User: The target is rat CD2, with this sequence: RDSGTVWGALGHGINLNIPNFQMTDDIDEVRWERGSTLVAEFKRKMKPFLKSGAFEILANGDLKIKNLTRDDSGTYNVTVYSTNGTRILDKALDLRILE
The starting design is an 83-residue minibinder: SEEEEKEKKRLKAYLAIRNLFKLYEKMEKEGMLKYKKEFEKVMKPLEGLYDEDFDAEGAEKKANELYEKMKKDFEEFLKKKGQ

In silico complex, binder last:
Amino acid sequence: RDSGTVWGALGHGINLNIPNFQMTDDIDEVRWERGSTLVAEFKRKMKPFLKSGAFEILANGDLKIKNLTRDDSGTYNVTVYSTNGTRILDKALDLRILE
Amino acid sequence: SEEEEKEKKRLKAYLAIRNLFKLYEKMEKEGMLKYKKEFEKVMKPLEGLYDEDFDAEGAEKKANELYEKMKKDFEEFLKKKGQ
């Protein structure tokens, strides 16, 4: 579970990209969490989950945060599961905000 | 806060429905389709998940109730199928 640092500008949008990943029909779930809180989830054949209107989950599985605030900084974990139940990917991104 | 409580309830409803959907997928894979209409009725509230008047507690309750009913029947179905 390696991490990378992503820098965003206060008041602007940012995309958190899933490292080394391509969305395919074999993907069942993409989960974005901050700490223990689910922020967004793609689940195959379900309406995606979004914690609030501040977030989008993009077609490629990436997390978009529309308008960064100071409270958005921190570690975001992305977990990806295949349709056979296998966890394909478990990565962390550290989001930092430029003021 | 009221907003935080609303978000928590929406998450609980979503997770209950997701668990039900995963169980239904297993049942469908094994050929057990008798719950299709009931499942679809419980899934329909997700269309309004972000509406101000979304009944999160009602949706969670219905999903959990159907989940338990389906789980019991699926276990019996698998037992008979293995005999």
């Amino acid at each position: 579970r390696d991490s990378g640092t992503v820098w965003g500008a206060l008041g602007h949008g940012i995309n958190l990209n899933i490292p080394n990943f391509q969305m395919t029909d074999d993907i069942d779930e993409v989960r974005w969490e901050r700490g223990s809180t689910l922020v967004a989830e793609f689940k195959r054949k379900m309406k995606p989950f979004l914690k609030s209107g501040a977030f989008e989950i993009l077609a490629n599985g990436d997390l978009k945060i529309k308008n960064l605030t100071r409270d958005d900084s921190g570690t975001y974990n992305v977990t990806v599961y295949s349709t056979n139940g296998t966890r394909i990917l478990d990565k962390a991104l550290d989001l930092r905000i430029l003021e | 806060s009221e907003e935080e409580e609303k978000e928590k309830k929406r998450l609980k409803a979503y997770l209950a429905i997701r668990n039900l959907f995963k169980l239904y997928e297993k049942m469908e894979k094994e050929g057990m389709l008798k719950y299709k209409k009931e499942f679809e009725k419980v899934m329909k509230p997700l269309e309004g998940l972000y509406d101000e008047d979304f009944d999160a507690e009602g949706a969670e309750k219905k999903a959990n109730e159907l989940y338990e009913k389906m789980k019991k029947d699926f276990e019996e179905f698998l037992k008979k199928k293995g005999q």
Where do they meet?

Model: The site spans CD2's strand residues Asp28, Glu29, Arg31, Leu38, Glu41 and Lys43, and its loop residues from Arg44 to Ser52. The structures and binding changes described here all come from computer prediction, not laboratory measurement.

The binder's first helix makes most of the contact. Its Leu11, Tyr14 and Phe21 cover a largely nonpolar patch that includes target Leu38, Met46 and Phe49. Binder Glu7, Arg18, Lys22 and Glu25 form salt bridges with target Lys51, Glu41, Glu29 and Lys43, respectively. The second helix and the loop after it lie along the target's loop.

User: The first round puts methionine in place of Leu46, in the second helix, and asparagine in place of Tyr50, in the following loop. What happens?

Model: The pair is predicted to bind better and becomes the running best. Binder Met46 only grazes the target, as leucine did. Tyr50 lay against target Lys47 and Leu50 and hydrogen-bonded to the loop's backbone, whereas Asn50 makes faint contact. Elsewhere, binder Arg10 gains a hydrogen bond to target Leu50's backbone, and binder Leu49 settles against target Phe49. These new contacts may outweigh the lost ones.

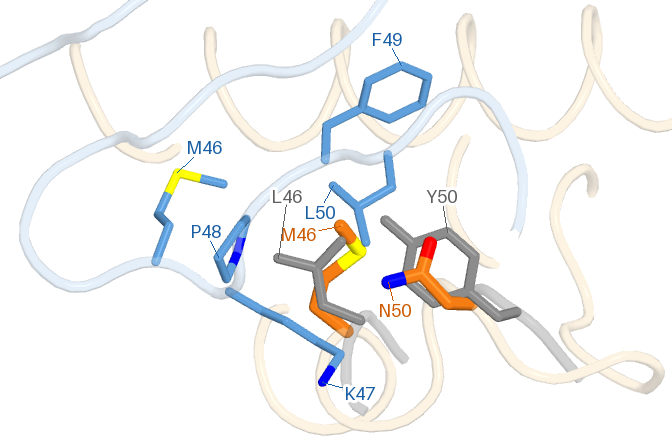
Asparagine in place of Tyr50 and methionine in place of Leu46 near target Met46 through Leu50, with old side chains gray, new ones orange and target residues blue. The close-ups each come from a single predicted structure, whose polar contacts are dashed; the text goes by what most predictions agree on, which may be fewer bonds.

User: What about aspartate in place of Glu7 and tyrosine in place of Leu11, both in the first helix?

Model: That ranks lower than the running best. Asp7 loses the salt bridge to target Lys51, probably because it is too short. Tyr11 covers target Leu38 and Phe49 as leucine did, with no new partner for its extra bulk.

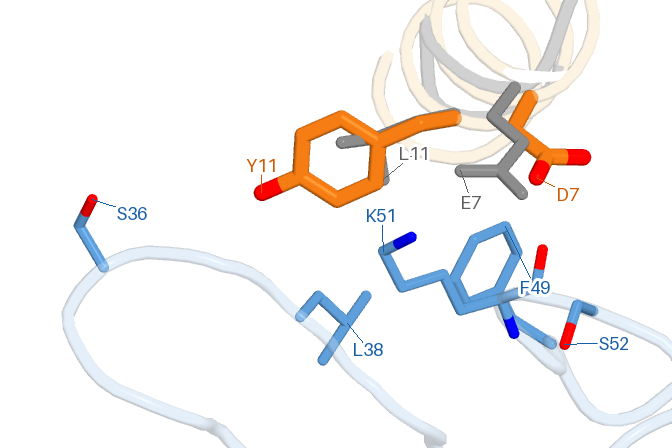
Tyrosine in place of Leu11 and aspartate in place of Glu7, near target Leu38, Phe49 and Lys51.

User: And leucine in place of Lys22, with glutamate in place of Asn50?

Model: This is a predicted loss. Lys22 paired with target Glu29 and rested against target Lys43, while Leu22 has no charge to offer and hardly reaches Lys43. Glu50 stays as loosely engaged as asparagine, so the missing salt bridge is the likelier cause.

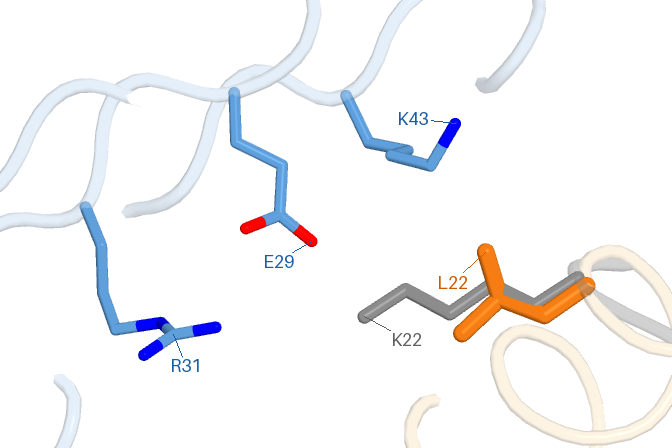
Leucine in place of Lys22, near target Glu29, Arg31 and Lys43.

User: How does aspartate in place of Phe21 fare, with tyrosine in place of Asn50?

Model: It is predicted to bind far worse, and no reliable arrangement of the complex emerges. Phe21 lay across target Met46 and the hydrocarbon stems of target Lys43 and Lys45, a surface ill suited to a small charged group. Since the starting design accommodated Tyr50, Asp21 is the main suspect.

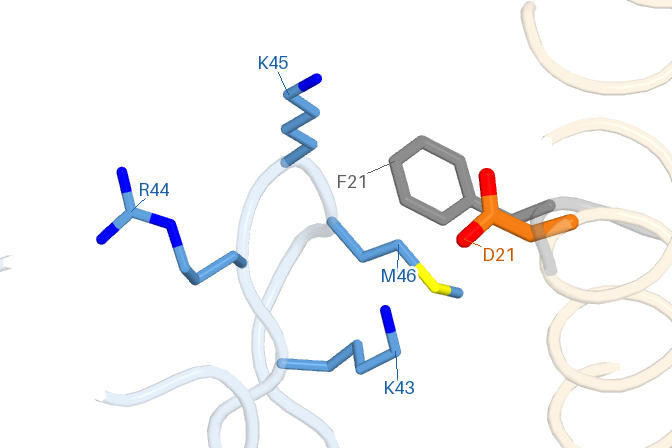
Aspartate in place of Phe21, near target Lys43, Lys45 and Met46.

User: Suppose isoleucine goes in place of Leu11 and leucine in place of Phe21?

Model: The design ranks lower. Ile11 keeps target Phe49 but lets go of target Leu38, and Leu21 keeps target Lys43 and Met46 but misses Lys45. New contacts elsewhere, including binder Ile17 against target Met46, do not compensate. Shape seems to matter as well as hydrophobicity.

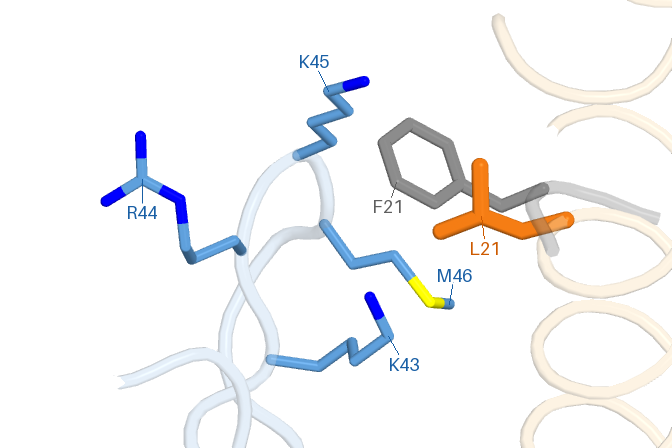
Leucine in place of Phe21, near target Lys43, Lys45 and Met46.

User: What comes of histidine in place of Arg10 and glutamate in place of Arg18?

Model: A large predicted loss, with the binder's placement left uncertain. Arg10 hydrogen-bonded to the backbone of target Leu50 and Lys51, which the shorter histidine may not reach. Arg18 paired with target Glu41, so glutamate would exchange attraction for repulsion. Either could be responsible.

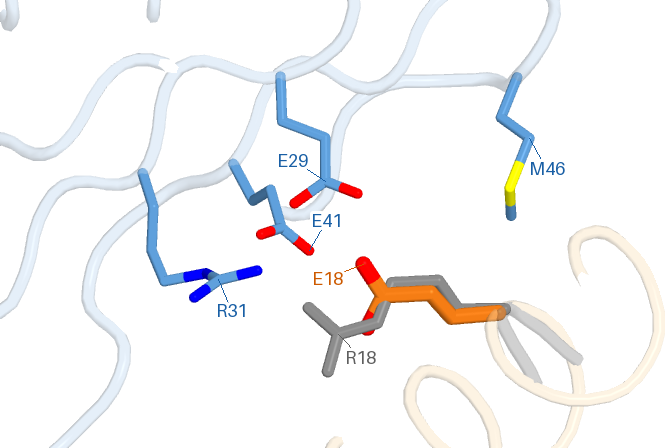
Glutamate in place of Arg18, overlaid on the earlier design's pose, near target Glu29, Arg31 and Glu41.

User: And glutamine in place of Lys22, with methionine in place of Glu25?

Model: These are predicted to impair binding. Gln22 only brushes target Glu29 and Lys43, and Met25 has no lasting contact, so the salt bridges at both positions disappear. Binder Arg18 picks up target Glu29 but leaves target Met46. The charged pairs appear worthwhile, even though Lys22 sits near the like-charged target Arg31 and Glu25 near target Asp28.

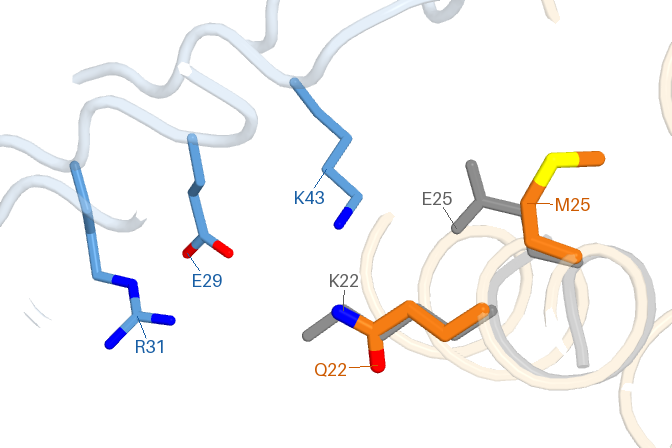
Glutamine in place of Lys22 and methionine in place of Glu25, near target Glu29, Arg31 and Lys43.

User: What about methionine in place of Phe21, plus leucine in place of Glu47 in the second helix?

Model: The variant is predicted to bind worse. Met21 touches the same target residues as phenylalanine, and Leu47 skims target Lys47 as glutamate did. Binder Arg18 and Lys22 lose some packing while other contacts form, so the explanation is unclear. A flat, rigid ring may simply fit position 21 better.

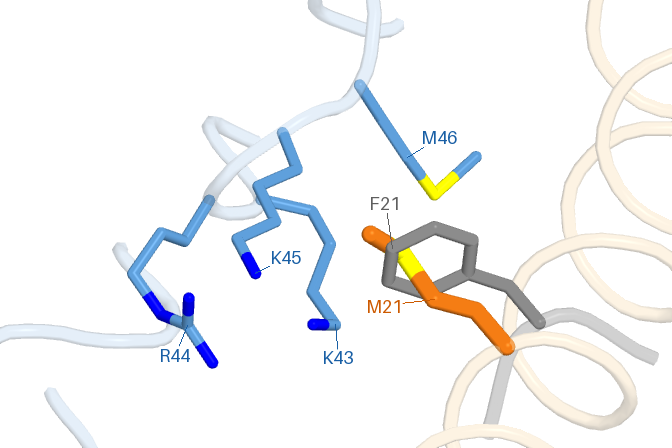
Methionine in place of Phe21, near target Lys43, Lys45 and Met46.

User: How about tyrosine in place of Arg10 and tryptophan in place of Phe21?

Model: They are predicted to destabilize the complex severely, leaving no trustworthy binding mode. Tyrosine may be unable to reproduce Arg10's hydrogen bonds to the target backbone, and tryptophan may be too large for the spot beside target Met46. Their effects cannot be separated.

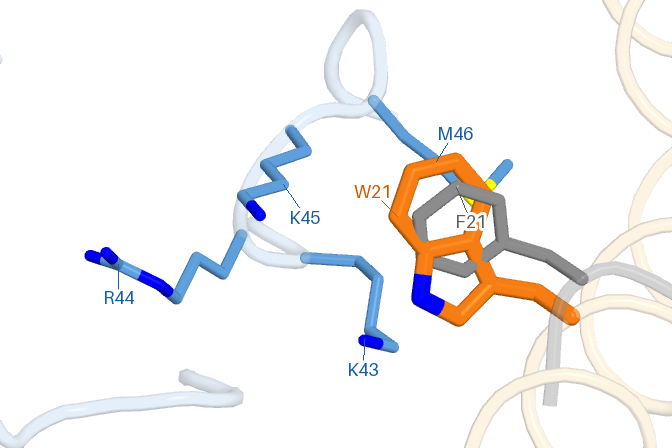
Tryptophan in place of Phe21, near target Lys43, Lys45 and Met46.

User: What follows from serine in place of Tyr14 and tryptophan in place of Asn50?

Model: The design ranks far lower and has no dependable pose. Tyr14 lay against target Leu38, Glu41, Met46 and Phe49 and hydrogen-bonded to Glu41. Serine keeps a hydroxyl but lacks the ring that positions it, probably leaving a hollow mid-interface. The bulky Trp50 may add to the damage.

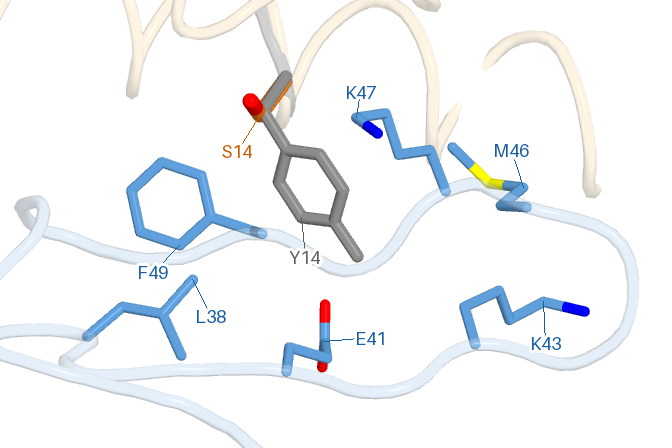
Serine in place of Tyr14, overlaid on the earlier design's pose, near target Leu38, Glu41, Met46 and Phe49.

User: And tyrosine in place of the binder's Met46, with isoleucine in place of Leu49 in the loop?

Model: This is a predicted gain, and both substitutions enter the running best. Where methionine grazed target Lys47, Tyr46 presses against target Met46 and Lys47 and hydrogen-bonds to the latter's backbone. Ile49 touches target Phe49 more lightly than leucine, and binder Tyr14, Arg18 and Met43 lose their packing with target Met46. The tyrosine, combining a broad ring with a hydrogen-bonding group, is the likelier source of the gain, though it is not tested alone.

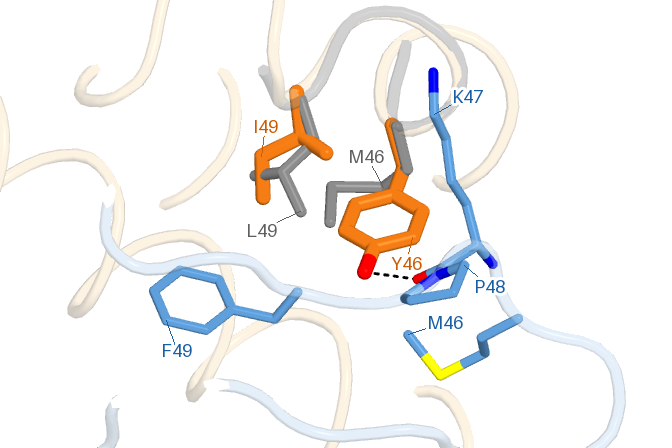
Tyrosine in place of binder Met46 and isoleucine in place of Leu49, near target Met46, Lys47, Pro48 and Phe49.

User: What about leucine in place of Tyr14 and arginine in place of Lys22?

Model: The pair is predicted to bind far worse, with no credible docked structure. Leucine is hydrophobic but cannot make Tyr14's hydrogen bond to target Glu41. Arginine preserves the charge that pairs with target Glu29, which points toward position 14, although its larger tip could sit badly near target Arg31.

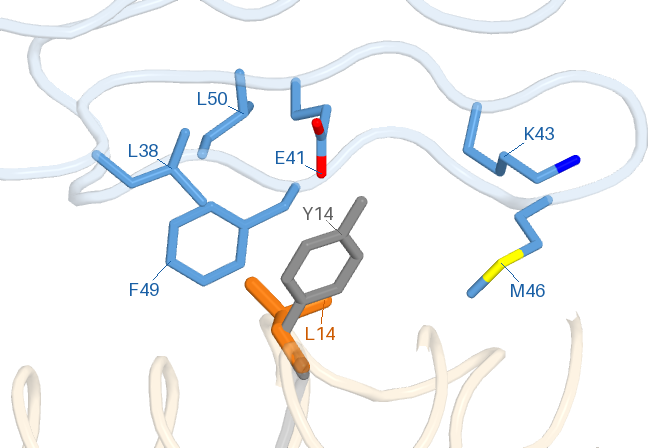
Leucine in place of Tyr14, overlaid on the earlier design's pose, near target Leu38, Glu41 and Phe49.

User: And asparagine in place of Arg18, with aspartate in place of Glu25?

Model: These are predicted to impair binding greatly, and the binder's position becomes unreliable. Neutral Asn18 cannot form the salt bridge to target Glu41. Asp25 keeps its charge but may fall short of target Lys43, so reach could matter too.

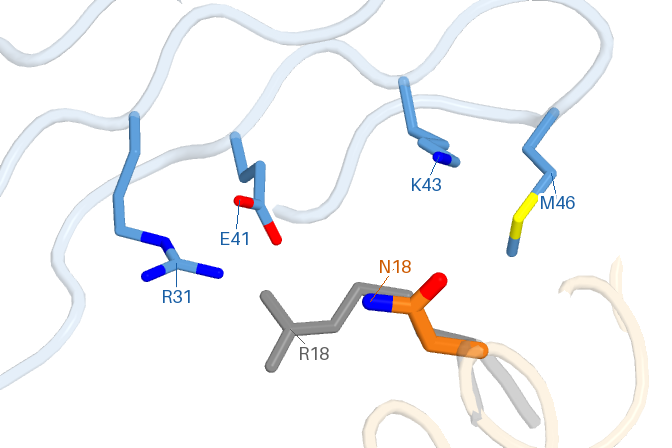
Asparagine in place of Arg18, near target Arg31, Glu41 and Lys43.

User: What happens with aspartate in place of Tyr35, in a loop, and leucine in place of Lys62, in the third helix?

Model: The design ranks higher and becomes the running best. Neither position has lasting contact with CD2 before or after. Elsewhere, binder Met43 regains target Met46, Ile49 rests against target Lys47, and Asn50 hydrogen-bonds to target Pro48's backbone. An indirect effect through the binder's fold is possible, but the contacts do not show how.

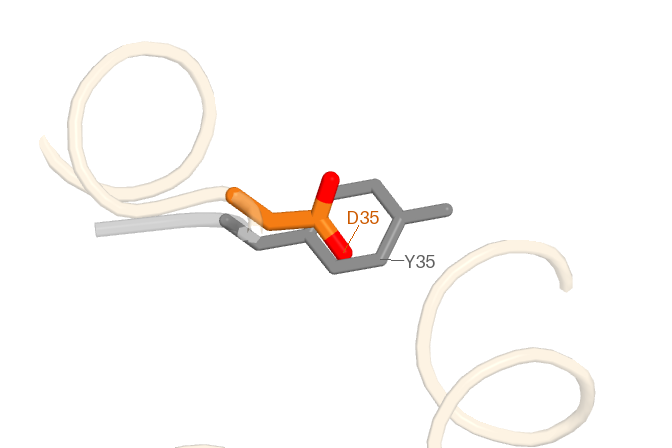
Aspartate in place of Tyr35, with no target residue close enough to be drawn.

User: How do lysine in place of Glu7 and tyrosine in place of Arg18 fare?

Model: They bring a large predicted loss and no well-defined complex. Lys7 would face target Lys51 with the same charge, and Tyr18 lacks the positive charge that complemented target Glu41. Both forfeit a salt bridge, so the blame cannot be assigned.

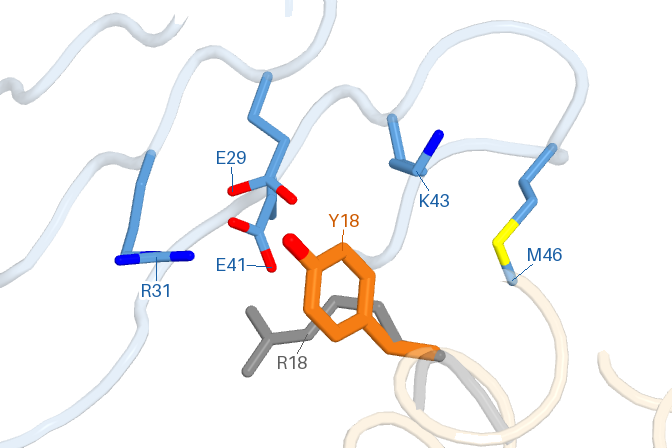
Tyrosine in place of Arg18, overlaid on the earlier design's pose, near target Glu29, Arg31 and Glu41.

User: And tryptophan in place of Tyr14, with leucine in place of Ile49?

Model: This ranks far lower. Trp14 lies against target Glu41, Met46 and Phe49 but loses target Leu38 and the hydrogen bond to Glu41. Leu49 trades target Lys47 for Phe49, while binder Met43 loses its packing and Asn50 a hydrogen bond to the target backbone. Earlier running bests carried Leu49, so tryptophan is the more probable cause.

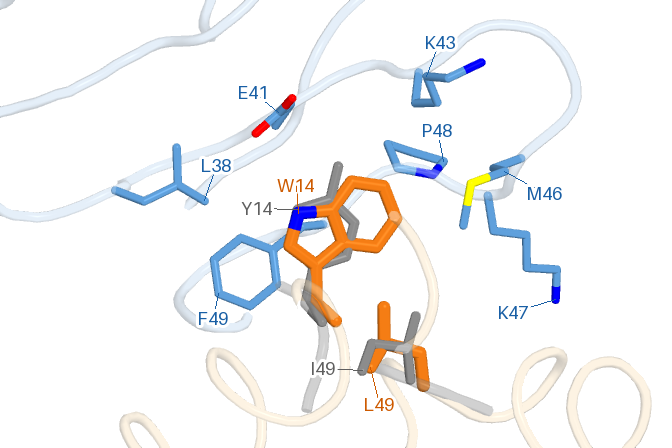
Tryptophan in place of Tyr14 and leucine in place of Ile49, near target Leu38, Glu41, Met46, Lys47 and Phe49.

User: What about lysine in place of Arg18 and isoleucine in place of Glu25?

Model: They are predicted to destabilize the complex sharply, and no convincing pose remains. Ile25 cannot form a salt bridge with target Lys43. Lysine keeps the positive charge but lacks arginine's flat, forked tip for gripping target Glu41. Because the earlier variant with Met25 still docked, the loss of arginine may matter more.

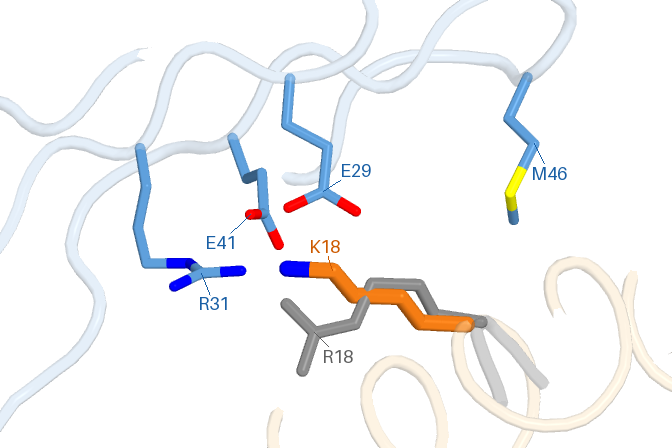
Lysine in place of Arg18, overlaid on the earlier design's pose, near target Glu29, Arg31 and Glu41.

User: And valine in place of Tyr14, with leucine in place of Phe21?

Model: That is predicted to bind far worse, without a reliable placement. Both rings give way to smaller side chains. Leu21 still allowed a pose in an earlier round, which implicates Val14, probably too short to span target Leu38 and Phe49 and unable to hydrogen-bond to target Glu41.

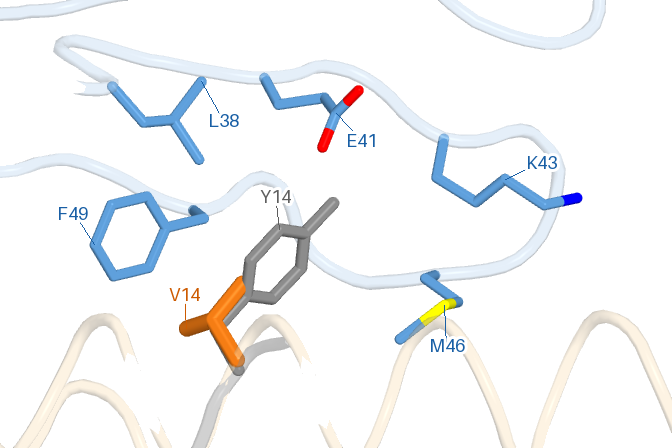
Valine in place of Tyr14, overlaid on the earlier design's pose, near target Leu38, Glu41 and Phe49.

User: Which design is best overall?

Model: The one carrying Asp35, Tyr46, Ile49, Asn50 and Leu62. It ranks far higher than the start, and its interface is predicted with confidence.

Its sequence is: SEEEEKEKKRLKAYLAIRNLFKLYEKMEKEGMLKDKKEFEKVMKPYEGINDEDFDAEGAEKLANELYEKMKKDFEEFLKKKGQ

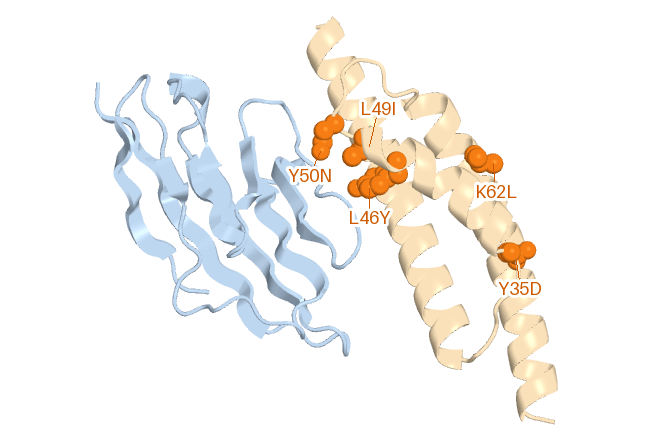
The whole final complex, with CD2 pale blue, the binder pale orange and side chains that differ from the start as orange spheres.

User: So what does this target want from a binder?

Model: The predictions favor the first helix's original side chains, though paired substitutions make each position's role an inference. Binder Leu11 and Tyr14 cover target Leu38 and Phe49, with the tyrosine also hydrogen-bonding to target Glu41, and Phe21 lies across target Lys43, Lys45 and Met46.

Around that core, they favor long charged side chains: Arg18 for target Glu41, Lys22 for target Glu29, Glu25 for target Lys43, Glu7 for target Lys51, and Arg10 for the target loop's backbone. Along that loop, they favor binder Tyr46 for packing and hydrogen bonding, with Ile49 and the small, polar Asn50 nearby.

They disfavor shortening, neutralizing or reversing those charges, and exchanging the rings at 14 and 21 for smaller or larger groups. Every variant that replaces Arg10, Tyr14 or Arg18 is predicted to bind far worse.